Mutating a nanobody against a blue copper protein

The target is a blue (type 1) copper domain-containing protein from Chloroflexota: MLSGVPWLTGCGGAAEPIVEMGDGVQFDPLTLTVKVGATVTWQNTSTGMVHTATGDPAAVVDPANVRLPAGAAPWDSGPIRGGGSWSYRFDLPGEYRYCCVPHELAGMVATIVVEP

The starting nanobody, numbered sequentially rather than by an antibody scheme: QVQLVESGGGSVQAGGSLRLSCAASGSISSIETMGWFRQAPGKEREGVAALITGTGTTYYADSVKGRFTVSLDNAKNTVYLQMNSLKPEDTALYYCAASEFPFYHFDRRKYYSYWGQGTQVTVSA

All structures here are models, and every effect on binding is computed from them rather than measured.

1. The binder's Phe101, in the CDR3 loop, rests against the target's Val50, Pro79 and Pro102. What does F101Y do to the starting design, our first reference? Prediction: The mutation is computed to be strongly unfavorable, and the reference stands. The mutant cannot be placed reliably. Tyrosine adds only a hydroxyl, which may be too bulky or too polar for this hydrophobic patch.

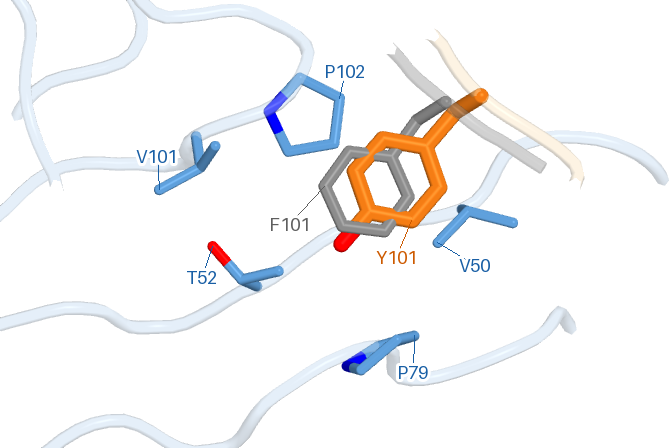
F101Y by target Val50, Pro79 and Pro102, with the old side chain gray, the new one orange and target residues blue. Each close-up shows one of several predicted models, with close polar atoms joined by dashes; some don't hold up in repeat predictions, and the text doesn't count them.

2. The binder's Tyr104 lies against target Val61, while its Tyr114 hydrogen-bonds to target Arg81. How does Y104A/Y114P fare? Prediction: This mutant is expected to be a much weaker binder and is dropped. No trustworthy pose emerges. Alanine gives up an aromatic surface and proline constrains the backbone, but their effects cannot be separated here.

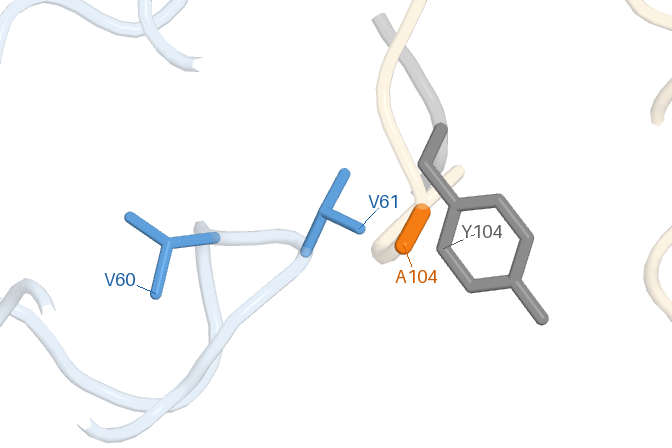
Y104A, with target Val60 and Val61.

3. The binder's Lys110 hydrogen-bonds to the backbone of target Asp76 and leans on Gly78. What follows from K110I? Prediction: It is predicted to strengthen binding, and the mutant becomes the reference. Ile110 keeps the Gly78 contact without the hydrogen bond. Glycine leaves its backbone exposed, and a nonpolar side chain can probably cover it without the cost of pulling a charge from water.

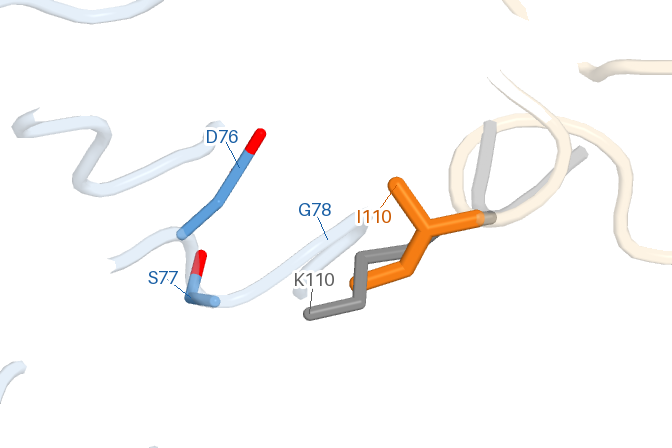
K110I, with target Asp76, Ser77 and Gly78.

4. The binder's Phe101 still sits on target Val50, Pro79 and Pro102. What if F101M replaces its ring with a flexible chain? Prediction: The mutant is superior by the score and takes over as the reference. Met101 retains those partners and also reaches target Thr52 and Val101. Its unbranched side chain likely follows the surface more closely than a rigid ring can.

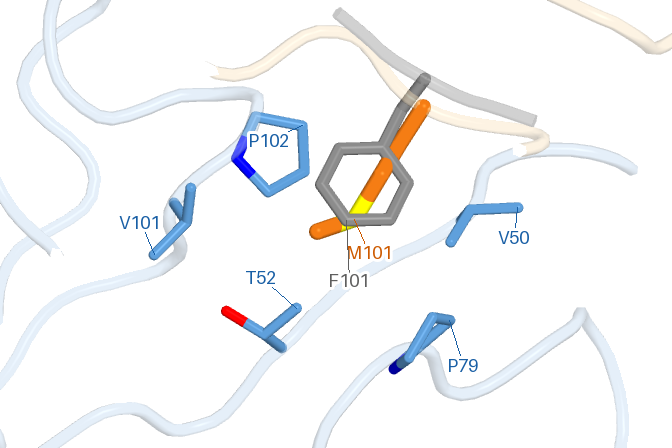
F101M among target Val50, Thr52, Pro79, Val101 and Pro102.

5. The binder's Pro102 meets the target's own Pro102, and binder Ser113 now only grazes target Pro79 and Arg81. What comes of P102V/S113M? Prediction: The pair is computed to be favorable, so both mutations enter the reference. Val102 just brushes target Val101 and Pro102, whereas Met113 settles against Pro79 and Arg81. Fuller packing by methionine is a plausible reason, though valine may also help by freeing the loop, and neither is tested alone.

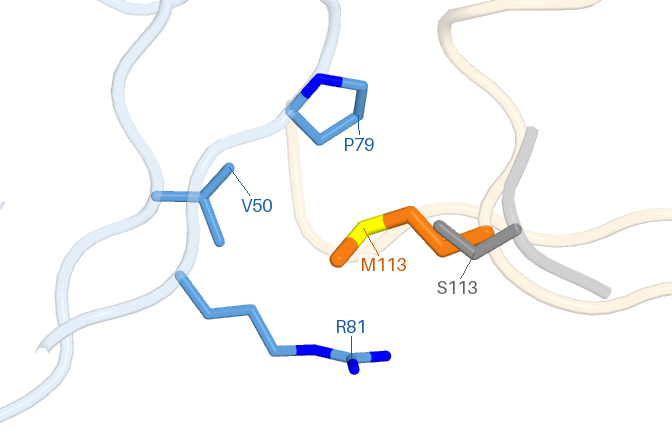
S113M, with target Val50, Pro79 and Arg81.

6. The binder's Ile110 covers target Gly78. Does the larger side chain of I110F make a difference? Prediction: The score is essentially unchanged, and the reference keeps isoleucine. Phe110 spreads over target Asp76, Ser77 and Gly78. Covering more of this polar stretch apparently adds little once a hydrophobic group lies over the glycine.

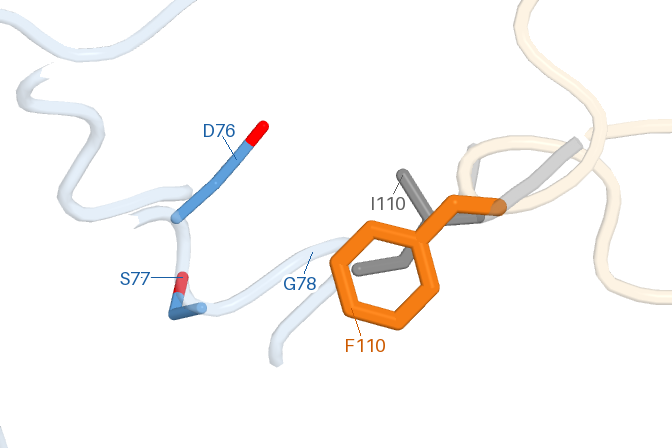
I110F beside target Asp76, Ser77 and Gly78.

7. The binder's Met101 touches target Val50, Thr52, Pro79, Val101 and Pro102, and its Tyr104 now rests on Val61 and Leu105. How does M101I/Y104L compare? Prediction: The mutant is less likely to bind, by the model, and is set aside. Ile101 keeps only Val50 and Pro102, while Leu104 skims the target from Ala58 to Val61. Binder His105 loses its Ala59 contact and its hydrogen bond to the Val60 backbone. New contacts, from binder Glu100 and Met113 to Val50 and from binder Tyr111 to Pro79, seem not to compensate. Either mutation could be responsible.

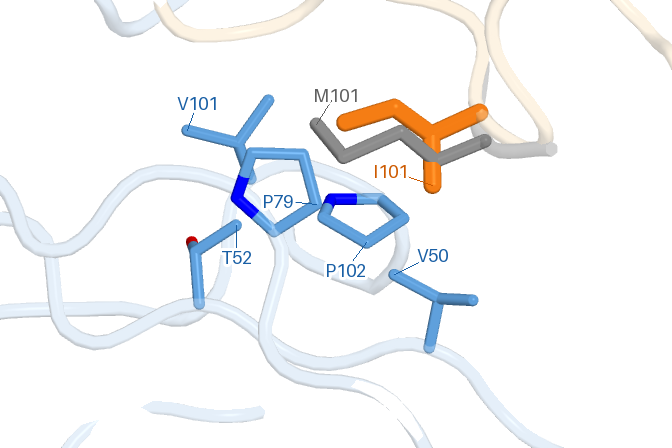
M101I, with target Val50, Thr52, Pro79, Val101 and Pro102.

8. The binder's Val102 lightly touches target Val101 and Pro102, and its Tyr114 hydrogen-bonds to Arg81. What is the effect of V102I/Y114A? Prediction: The pair is computed to be about neutral, and neither mutation is kept. Ile102 stays as marginal as valine, and Ala114 makes no lasting contact. Unless the effects cancel, neither position seems to contribute much.

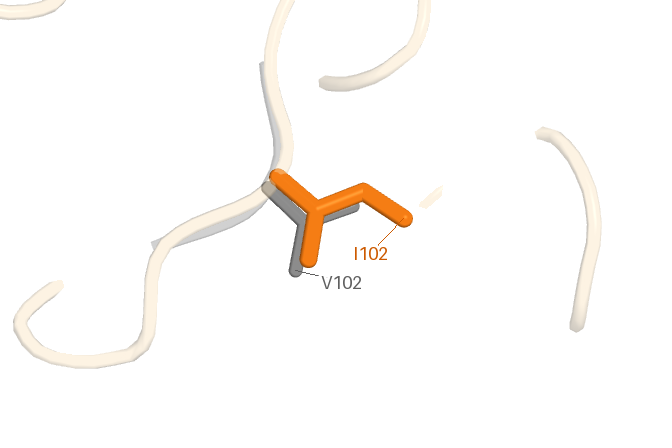
V102I, with no target residue near enough to be drawn.

9. The binder's Met101 spans the target patch of Val50, Thr52, Pro79, Val101 and Pro102. How does tyrosine do in this reference, as M101Y? Prediction: It is predicted to weaken binding greatly, so methionine stays. Tyr101 touches Val50, Pro79 and Pro102 but misses Thr52 and Val101, and binder Tyr111 comes away from target Gly78. As in the first mutant, a hydroxyl-tipped ring seems to fit this site poorly.

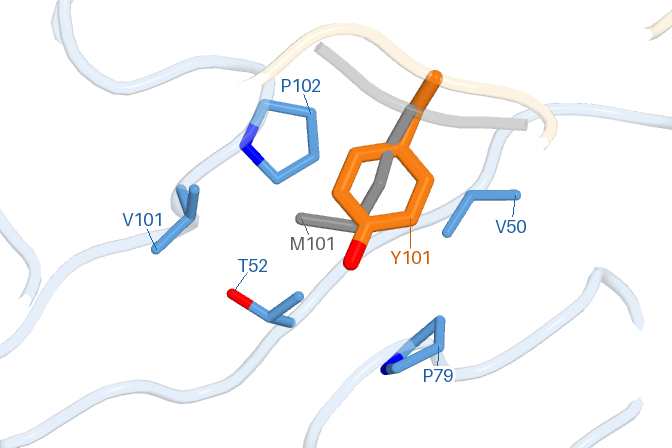
M101Y, with target Val50, Thr52, Pro79, Val101 and Pro102.

10. The binder's Arg108 forms salt bridges with target Asp56 and Asp76 and lies against Ala59. What happens when R108I removes the charge? Prediction: The mutant is expected to bind about as well as the reference, which retains arginine. Ile108 keeps only the Ala59 contact. The salt bridges may bring little net gain, since charged groups must shed water to pair, or hydrophobic contact may make up for their loss.

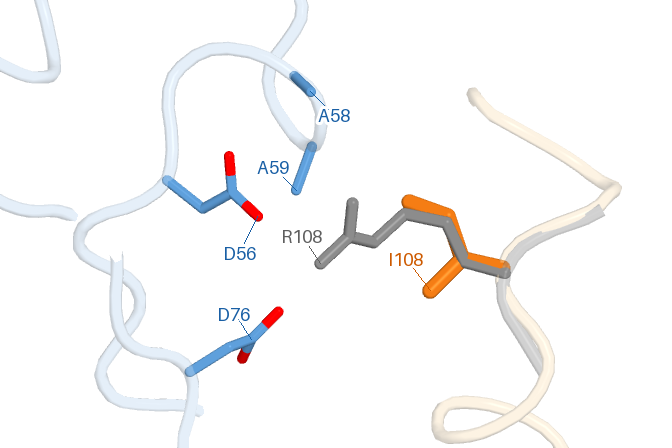
R108I, with target Asp56, Ala58, Ala59 and Asp76.

11. The binder's Tyr104 rests on target Val61 and Leu105. What does Y104L do by itself? Prediction: This mutant is inferior by the score and is not carried forward. Leu104 only grazes target Ala58, Ala59 and Val60. Binder Glu100 and Met113 gain contact with Val50, but His105 again loses Ala59 and its hydrogen bond to the Val60 backbone. The aromatic ring probably both covers the target and positions the neighboring histidine, which could explain much of the seventh mutant's result.

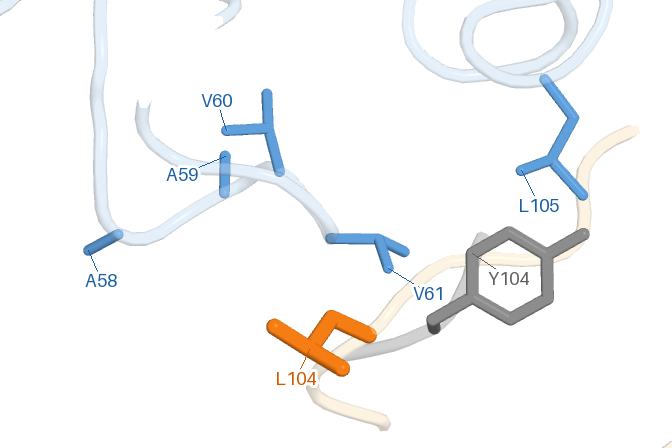
Y104L, with target Ala58, Ala59, Val60, Val61 and Leu105.

12. The binder's Glu100 makes a salt bridge with target Arg81. Where does E100Y leave the design? Prediction: The mutant is expected to be a weaker binder, and glutamate remains. Tyr100 makes only glancing contact with target Val50 and Arg81. It appears to give up a useful charge pair without supplying enough packing in return.

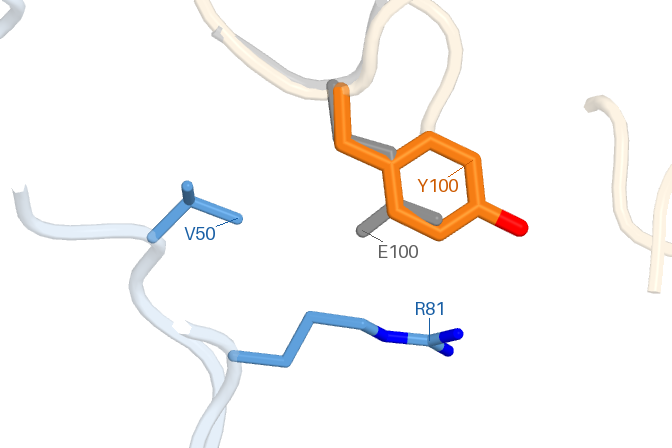
E100Y near target Val50 and Arg81.

13. The binder's Tyr114 also engages target Arg81, through a hydrogen bond. What results when Y114G removes the side chain? Prediction: By the model, binding is about as likely as before, and the reference is unchanged. Gly114 has no stable contact with the target. Together with the alanine mutant, this suggests the hydrogen bond is dispensable, perhaps because binder Glu100 already partners Arg81.

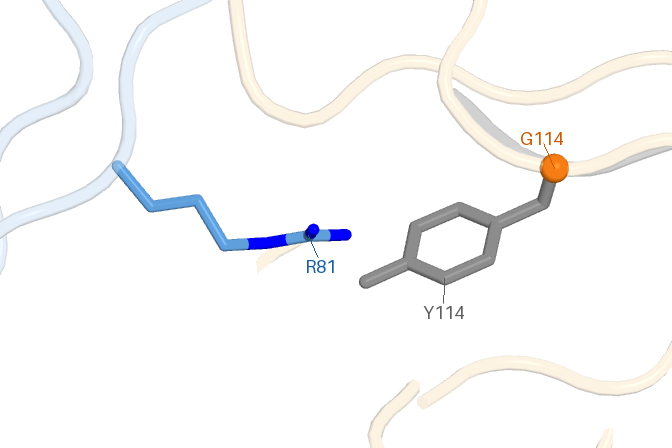
Y114G, with target Arg81.

14. The binder's Arg108 pairs with target Asp56 and Asp76 and touches Ala59. How does R108G compare with the reference? Prediction: The mutation is computed to be highly unfavorable and is discarded. Gly108 makes no persistent contact, the binder shifts on the target, and binder His105 loses its hydrogen bond to the Val60 backbone. Since isoleucine is tolerated, lost charge alone is an unlikely cause. This position probably needs bulk against Ala59, or a backbone less flexible than glycine's.

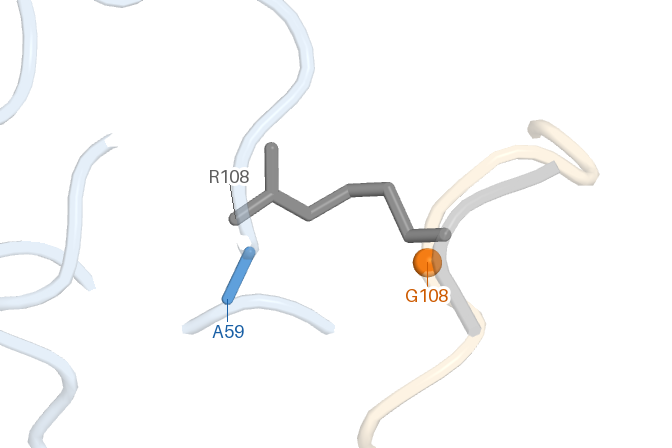
R108G, with target Ala59 and the old binder superimposed on the new pose.

15. The binder's Tyr111 hydrogen-bonds to target Asp76 and nestles against Asp76, Gly78 and Val101. What about Y111N, a smaller residue that can also form hydrogen bonds? Prediction: The mutant is far less likely to bind, by the model, so tyrosine stays. Asn111 finds no steady partner, the binder moves, and binder Met101 parts from target Val101. Asparagine is presumably too short to reach Asp76 or fill the ring's space.

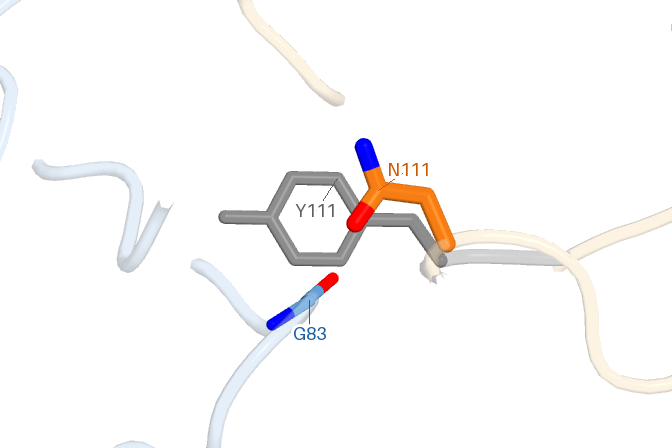
Y111N, with target Gly83 and the old binder overlaid on the new pose.

16. The binder's Tyr111 lies across target Asp76, Gly78 and Val101, hydrogen-bonding to the aspartate. What changes with a hydrophobic replacement, Y111V? Prediction: It is predicted to weaken binding sharply and is not adopted. The mutant's placement is too uncertain to interpret. Taken with asparagine, it suggests that neither polarity nor hydrophobicity in a small side chain replaces tyrosine's reach and broad ring.

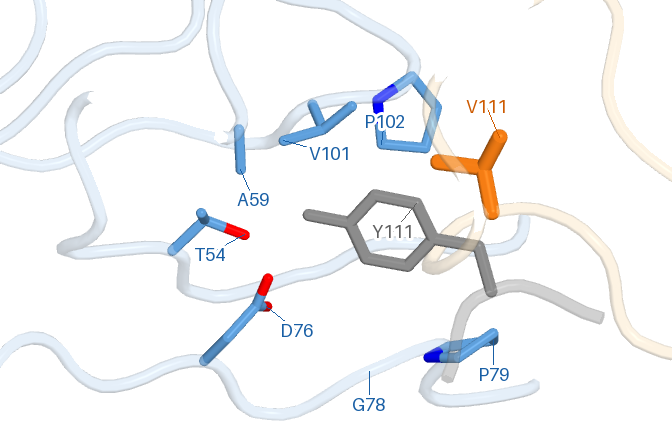
Y111V, with target Thr54, Ala59, Asp76, Gly78, Pro79, Val101 and Pro102.

The best design overall is the fifth mutant, which carries F101M/P102V/K110I/S113M. Its interface is modelled with confidence, and it is expected to be a much stronger binder than the start.

Its sequence: QVQLVESGGGSVQAGGSLRLSCAASGSISSIETMGWFRQAPGKEREGVAALITGTGTTYYADSVKGRFTVSLDNAKNTVYLQMNSLKPEDTALYYCAASEMVFYHFDRRIYYMYWGQGTQVTVSA

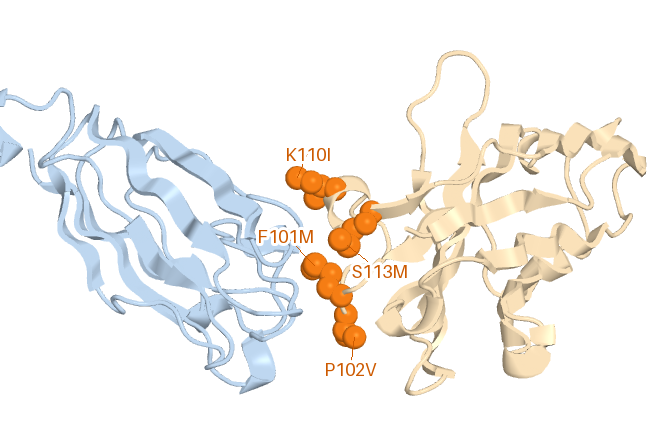
The final complex, with the target pale blue, the binder pale orange and side chains that differ from the start as orange spheres.

What does this target want from a binder? CDR3 carries the interface, mostly against target loops. The predictions favor flexible, hydrophobic methionine at binder position 101, over target Val50, Thr52, Pro79, Val101 and Pro102, and tyrosine at 111, joining packing to a hydrogen bond with Asp76. They also favor Tyr104 against target Val61 and Leu105, apparently supporting binder His105 at the Ala58 and Val60 backbone, and Glu100 opposite target Arg81.

Binder position 108 seems to need a substantial side chain against target Ala59, charged or not, and 110 a hydrophobic one over Gly78. Val102 and Met113 are favored as a pair, while Tyr114 appears expendable. The predictions argue against tyrosine at 100 or 101, leucine at 104, glycine at 108 and small side chains at 111.